The target is a bacterial histidine kinase, possibly just one domain of it.

Target sequence: MEKKKILVIDDEAGLTRMLKRVLEDTGKFEVKTENLGYDGLATARTFMPDLIILDVIMPDVEGGFLAAQIKEDAQLKSIPIVFFTATATKEDTAAYRGVIGGYPFLAKPVTVNELLACIKKVLGK

Starting binder sequence: SDDRAELIRLMREVARASGGGNRPFLRFFAFMLRNMSKDSPEERKAQIRLLIRILREILERLRERQQ

Co-folded model of the target and the binder:
Amino acid sequence: MEKKKILVIDDEAGLTRMLKRVLEDTGKFEVKTENLGYDGLATARTFMPDLIILDVIMPDVEGGFLAAQIKEDAQLKSIPIVFFTATATKEDTAAYRGVIGGYPFLAKPVTVNELLACIKKVLGK
Amino acid sequence: SDDRAELIRLMREVARASGGGNRPFLRFFAFMLRNMSKDSPEERKAQIRLLIRILREILERLRERQQ
Repeated sequence: MEKKKILVIDDEAGLTRMLKRVLEDTGKFEVKTENLGYDGLATARTFMPDLIILDVIMPDVEGGFLAAQIKEDAQLKSIPIVFFTATATKEDTAAYRGVIGGYPFLAKPVTVNELLACIKKVLGK
Repeated sequence: SDDRAELIRLMREVARASGGGNRPFLRFFAFMLRNMSKDSPEERKAQIRLLIRILREILERLRERQQ
């Protein structure tokens, strides 16, 4: 009924702007972007997303540390996290079926179809 | 097993370099390792190798900031 809320935390402003446009153009999502890892937790608390897409490597706060903080937070711990990384290749994602330790990982660069399929798997039934 | 031991070592080094005693970080990665026990040996190996690459990149960046 209501649009699903997606928070994208990634220091690349051009990328987050593009992801926001692509996702919102589907008509299915409300997207908020955060380009500073330091602000990620506060933004998540204010926005209360249904899904967080999180860059693993950022200049100010590493995505792994932010993910740990989210999973320790009583209000946010149930929100699914999809990791987004340039360190993984498409061969890597094939070898582990796109899931590492129970968390979906997407390799940069991602196609629109790959992104939407991952979001559907995580948020859909 | 050598890759699992290396992963654990890197997790600890990253936590220490990031401010020492970062227990949420260690707990998060311990949770990930526990979840891998349900995967095939081939899948576990691939996952551990990727996590090692990620942690080495993070550690390198943290050490560069200290120079």

All structures, and the effect of every replacement, are computed predictions rather than measurements.

Trial 1, F31P+E57K, scores below the parent, meaning the best design so far, here the starting sequence. In binder helix 2, F31 rests against target Y103; proline loses that contact and may also strain the helix. In helix 3, K57 still touches target I57 but lacks the glutamate's hydrogen bond to target T87. Either replacement could be responsible, and neither is kept.

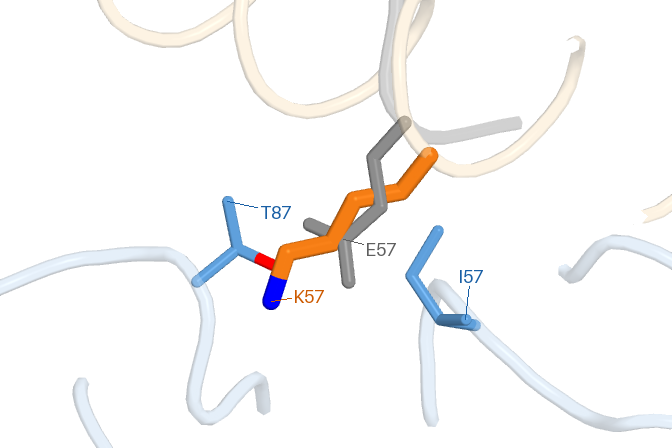
E57K beside target I57 and T87, with the old side chain gray, the new one orange and target residues blue. In every panel, a dashed line is a polar contact in that particular model; the description keeps to bonds found in a majority of the models.

Trial 2, R61K+R65Y, also scores below the parent. Both helix 3 arginines form salt bridges with target E62, and both bridges disappear. K61 stays against target I57 but loses a hydrogen bond to the backbone of target M58, while Y65 preserves one to the backbone of target P59. The lost charge pairing is a plausible cost.

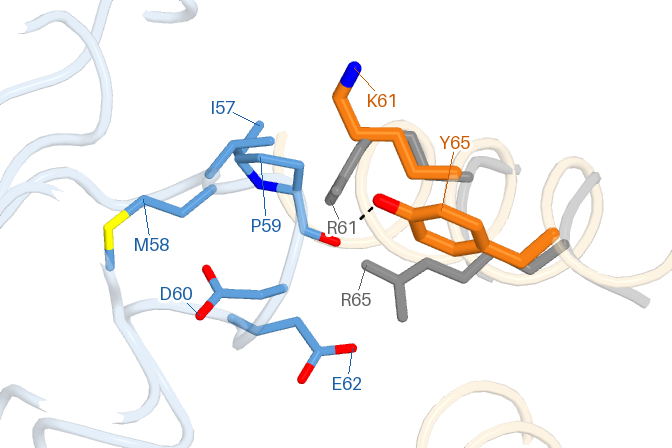
R61K+R65Y with target I57, M58, P59 and E62.

In trial 3, I58V+R61W scores far below the parent. Binder I58, in helix 3, lies against target I57 and E62, which binder R61 also contacts. The variant cannot be placed reliably, so its contacts are unknown. Valine may leave a gap, or the bulky, uncharged tryptophan may fit poorly.

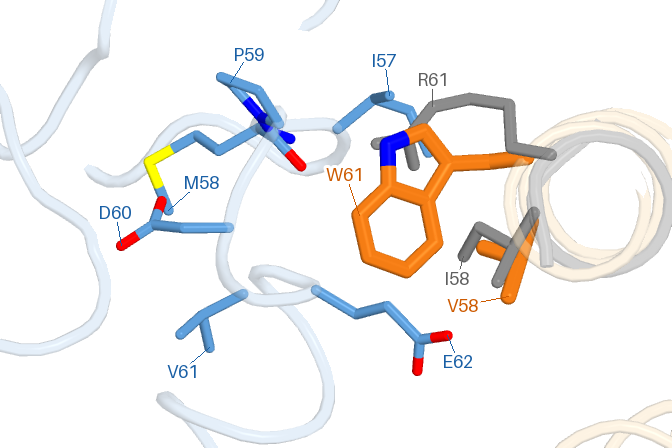
I58V+R61W beside the target loop from I57 to E62.

Trial 4, P24F+R61W, likewise scores far below the parent. Binder P24 normally meets target E72 from helix 2, but this variant has no dependable bound arrangement. Suspicion falls on R61W, shared with the previous trial, though neither trial isolates it.

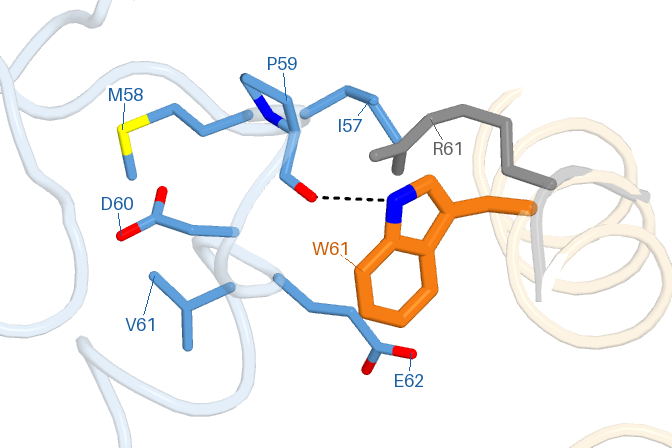
R61W beside the target loop from I57 to E62.

With N22G+F25Y, trial 5 scores far above the parent. Glycine in the binder's loop gives up the contact N22 makes with target F65. In helix 2, Y25 retains the ring's packing against target G64 and F65, adds contact with target E62, and hydrogen-bonds to both E62 and the F65 backbone. Binder S18 also gains a hydrogen bond to E62. Tyrosine's hydroxyl seems well suited to this polar edge of a hydrophobic patch, although a more flexible loop could contribute too. Both replacements are carried forward.

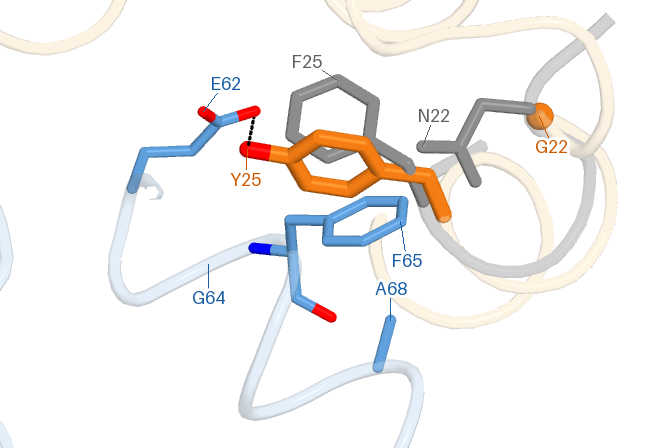
N22G+F25Y with target E62, G64, F65 and A68.

Trial 6, M32Y, scores far below the new parent. From helix 2, the methionine nestles among target I100, G101 and Y103. The tyrosine variant yields no trustworthy placement, suggesting that this spot accommodates a flexible nonpolar chain better than a rigid ring with a polar tip.

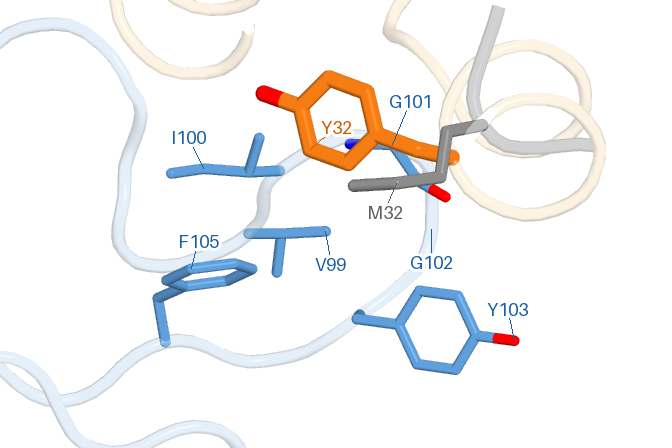
M32Y, overlaid on the parent's pose, with target I100, G101, Y103 and F105.

In trial 7, M36I scores about level with the parent and is not kept. M36, in binder helix 2, only grazes target G101. Isoleucine makes fuller contact there, while binder A46 loses touch with target A95, and these small shifts bring no net advantage.

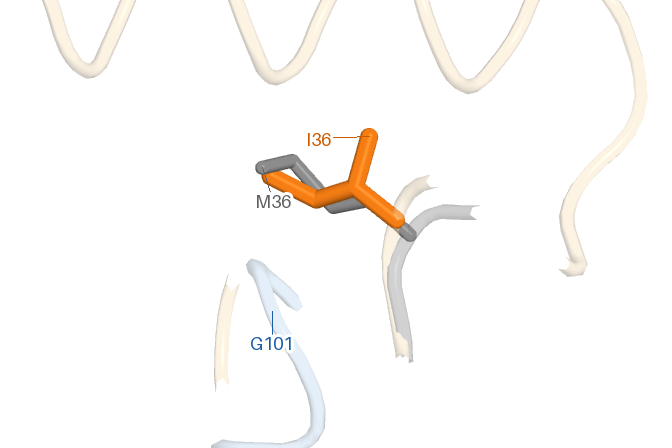
M36I next to target G101.

Trial 8 makes the replacement I58E and scores far below the parent. The binder's isoleucine sits against target I57 and E62, so a glutamate would put negative charge beside both a hydrophobic side chain and another acid. That mismatch is a likely explanation, but the modelled complex is too uncertain to confirm it.

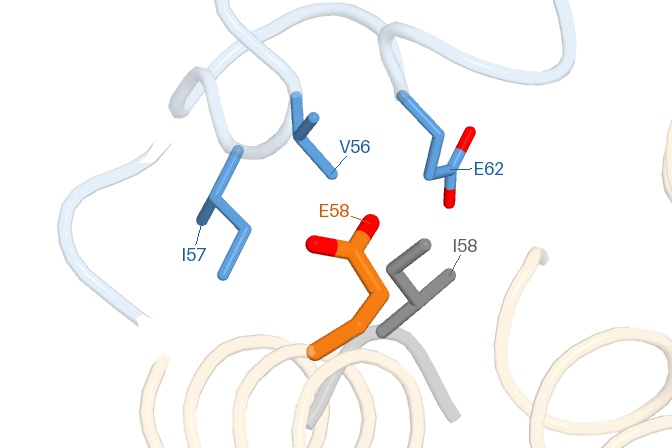
I58E with target V56, I57 and E62.

For R53K+E57K, trial 9, the score is essentially unchanged, and the parent stays. In helix 3, K53 reproduces the arginine's salt bridge to target D92 and its hydrogen bond to the backbone of target T87. Binder K57 again loses the glutamate's bond to T87, with no apparent penalty. This points toward F31P as the problem in trial 1, although the parents differ.

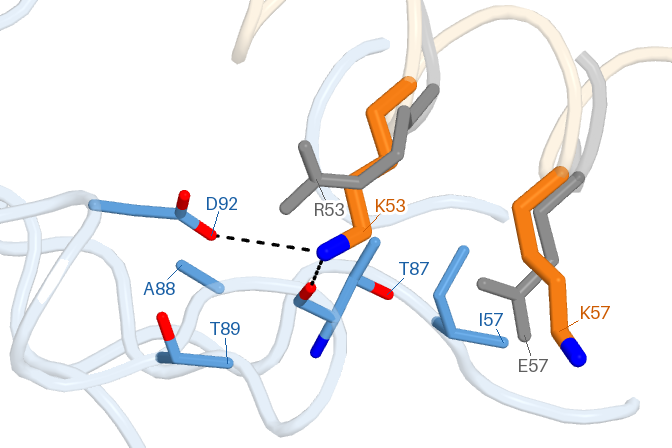
R53K+E57K with target I57, T87 and D92.

Trial 10, S18A, scores far below the parent. The serine in binder helix 1 hydrogen-bonds to target E62 and touches target F65, whereas alanine makes no consistent contact. Binder Y25 also stops packing against E62, and helix 3 loses contacts with target D92 and A95. The serine hydroxyl therefore appears to help organize the interface beyond its own bond.

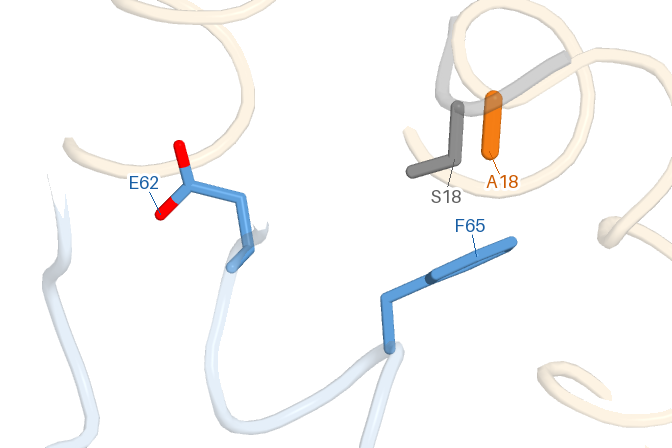
S18A with target E62 and F65.

In trial 11, F31W scores far below the parent. Tryptophan still meets target Y103, as phenylalanine does, so that contact alone does not explain the drop. Elsewhere, binder S18 loses contact with target F65, Y25 loses its hydrogen bond to that residue's backbone, and binder N35 leaves target G102. The larger ring may shift how the binder sits.

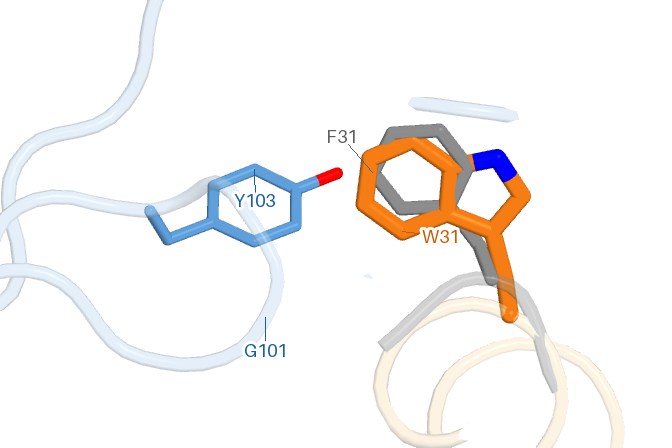
F31W with target G101 and Y103.

Trial 12 tests R53K alone, which scores on a par with the parent and is not retained. Lysine keeps the salt bridge to target D92 and the backbone hydrogen bond to target T87, and also leans against T87. Either positive side chain seems adequate.

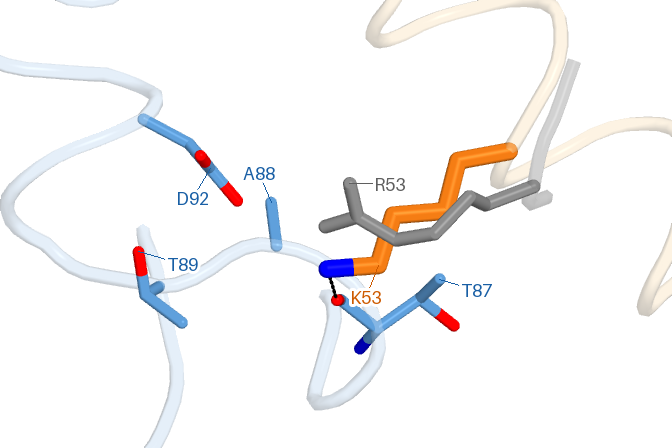
R53K with target T87, A88, T89 and D92.

Trial 13, L50V, scores above the parent and is carried forward. In helix 3, leucine contacts target A88, D92, Y96 and I100; valine keeps all but A88. Meanwhile, binder M32 gains contact with target F105, and binder R53 with target T87 beyond its existing hydrogen bond. The shorter hydrophobic side chain may let its neighbors settle closer to the target.

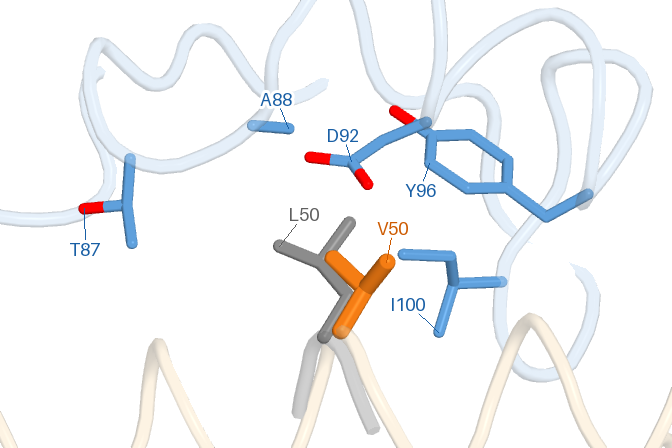
L50V with target A88, D92, Y96 and I100.

Trial 14 applies R53K to this new parent and scores about the same, so arginine stays. Lysine now lacks the hydrogen bond to the backbone of target T87, but still touches that residue and pairs with target D92. That hydrogen bond appears dispensable here.

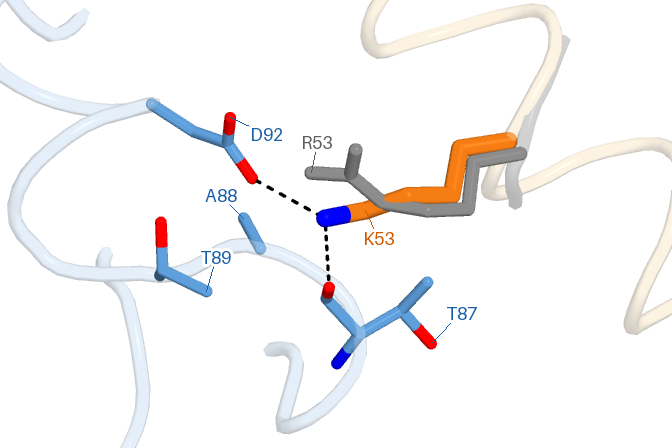
R53K beside target T87 and D92.

In trial 15, P24K+R61N scores roughly even with the parent and is not adopted. Binder K24 touches target E72 as proline does, without forming a salt bridge. Binder N61 only brushes target I57. In this parent, R61 merely rests on I57, without its original polar contacts, which may explain why shortening it costs little.

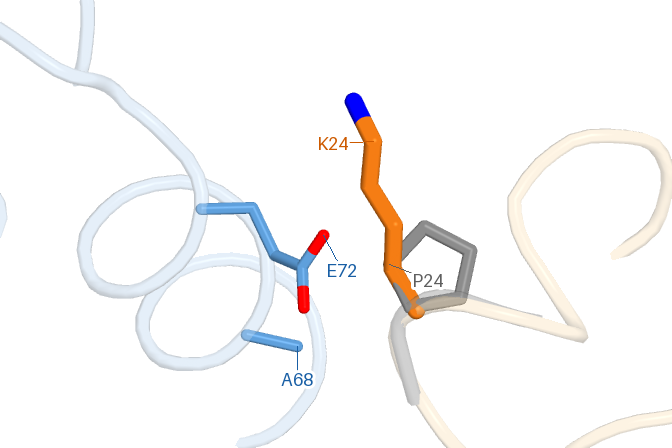
P24K with target A68 and E72.

Trial 16, M36I+R53K, scores neither clearly above nor below the parent, which is retained. Binder I36 contacts target G101 just as methionine does, and binder K53 keeps the bridge to target D92 while losing the backbone bond to target T87. Replacements that are neutral separately remain so together.

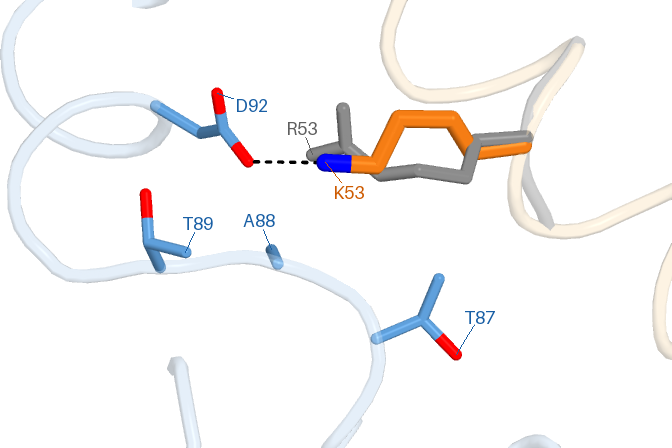
R53K near target T87, A88, T89 and D92.

The best design overall carries N22G+F25Y+L50V. It scores far above the starting binder, and its interface is predicted with confidence.

Final binder sequence: SDDRAELIRLMREVARASGGGGRPYLRFFAFMLRNMSKDSPEERKAQIRVLIRILREILERLRERQQ

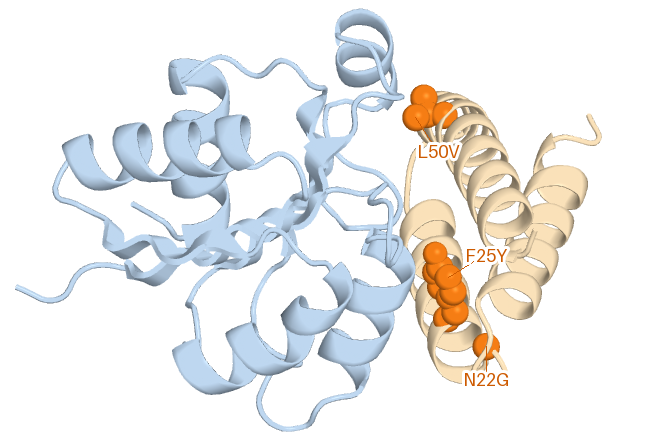
The final complex, with the target pale blue, the binder pale orange and the side chains changed by N22G+F25Y+L50V as orange spheres.

Against this target, the predictions favor hydroxyl groups directed at target E62, combined with packing against target F65. Serine at binder position 18 and tyrosine at 25, tested together with glycine at 22, supply these, and binder R65 adds a salt bridge to E62. They also favor carefully sized nonpolar side chains on the binder: phenylalanine at 31 against target Y103, methionine at 32 among target I100, Y103 and F105, valine at 50 against target Y96 and I100, and isoleucine at 58 beside target I57. Binder F28 adds hydrophobic packing, and binder R27 and E43 pair with target E72 and R97 respectively, though none of these three is varied.

Binder position 53 can pair with target D92 through either arginine or lysine, and 36 accepts methionine or isoleucine. In the combinations tried on the improved parents, lysine at 24 or 57 and asparagine at 61 are tolerated. The predictions argue against removing the hydroxyl at 18, enlarging 31 to tryptophan or 32 to tyrosine, and placing an acid at 58. Proline at 31, tryptophan at 61 and replacing both arginines at 61 and 65 also look unfavorable, although that evidence comes only from paired replacements.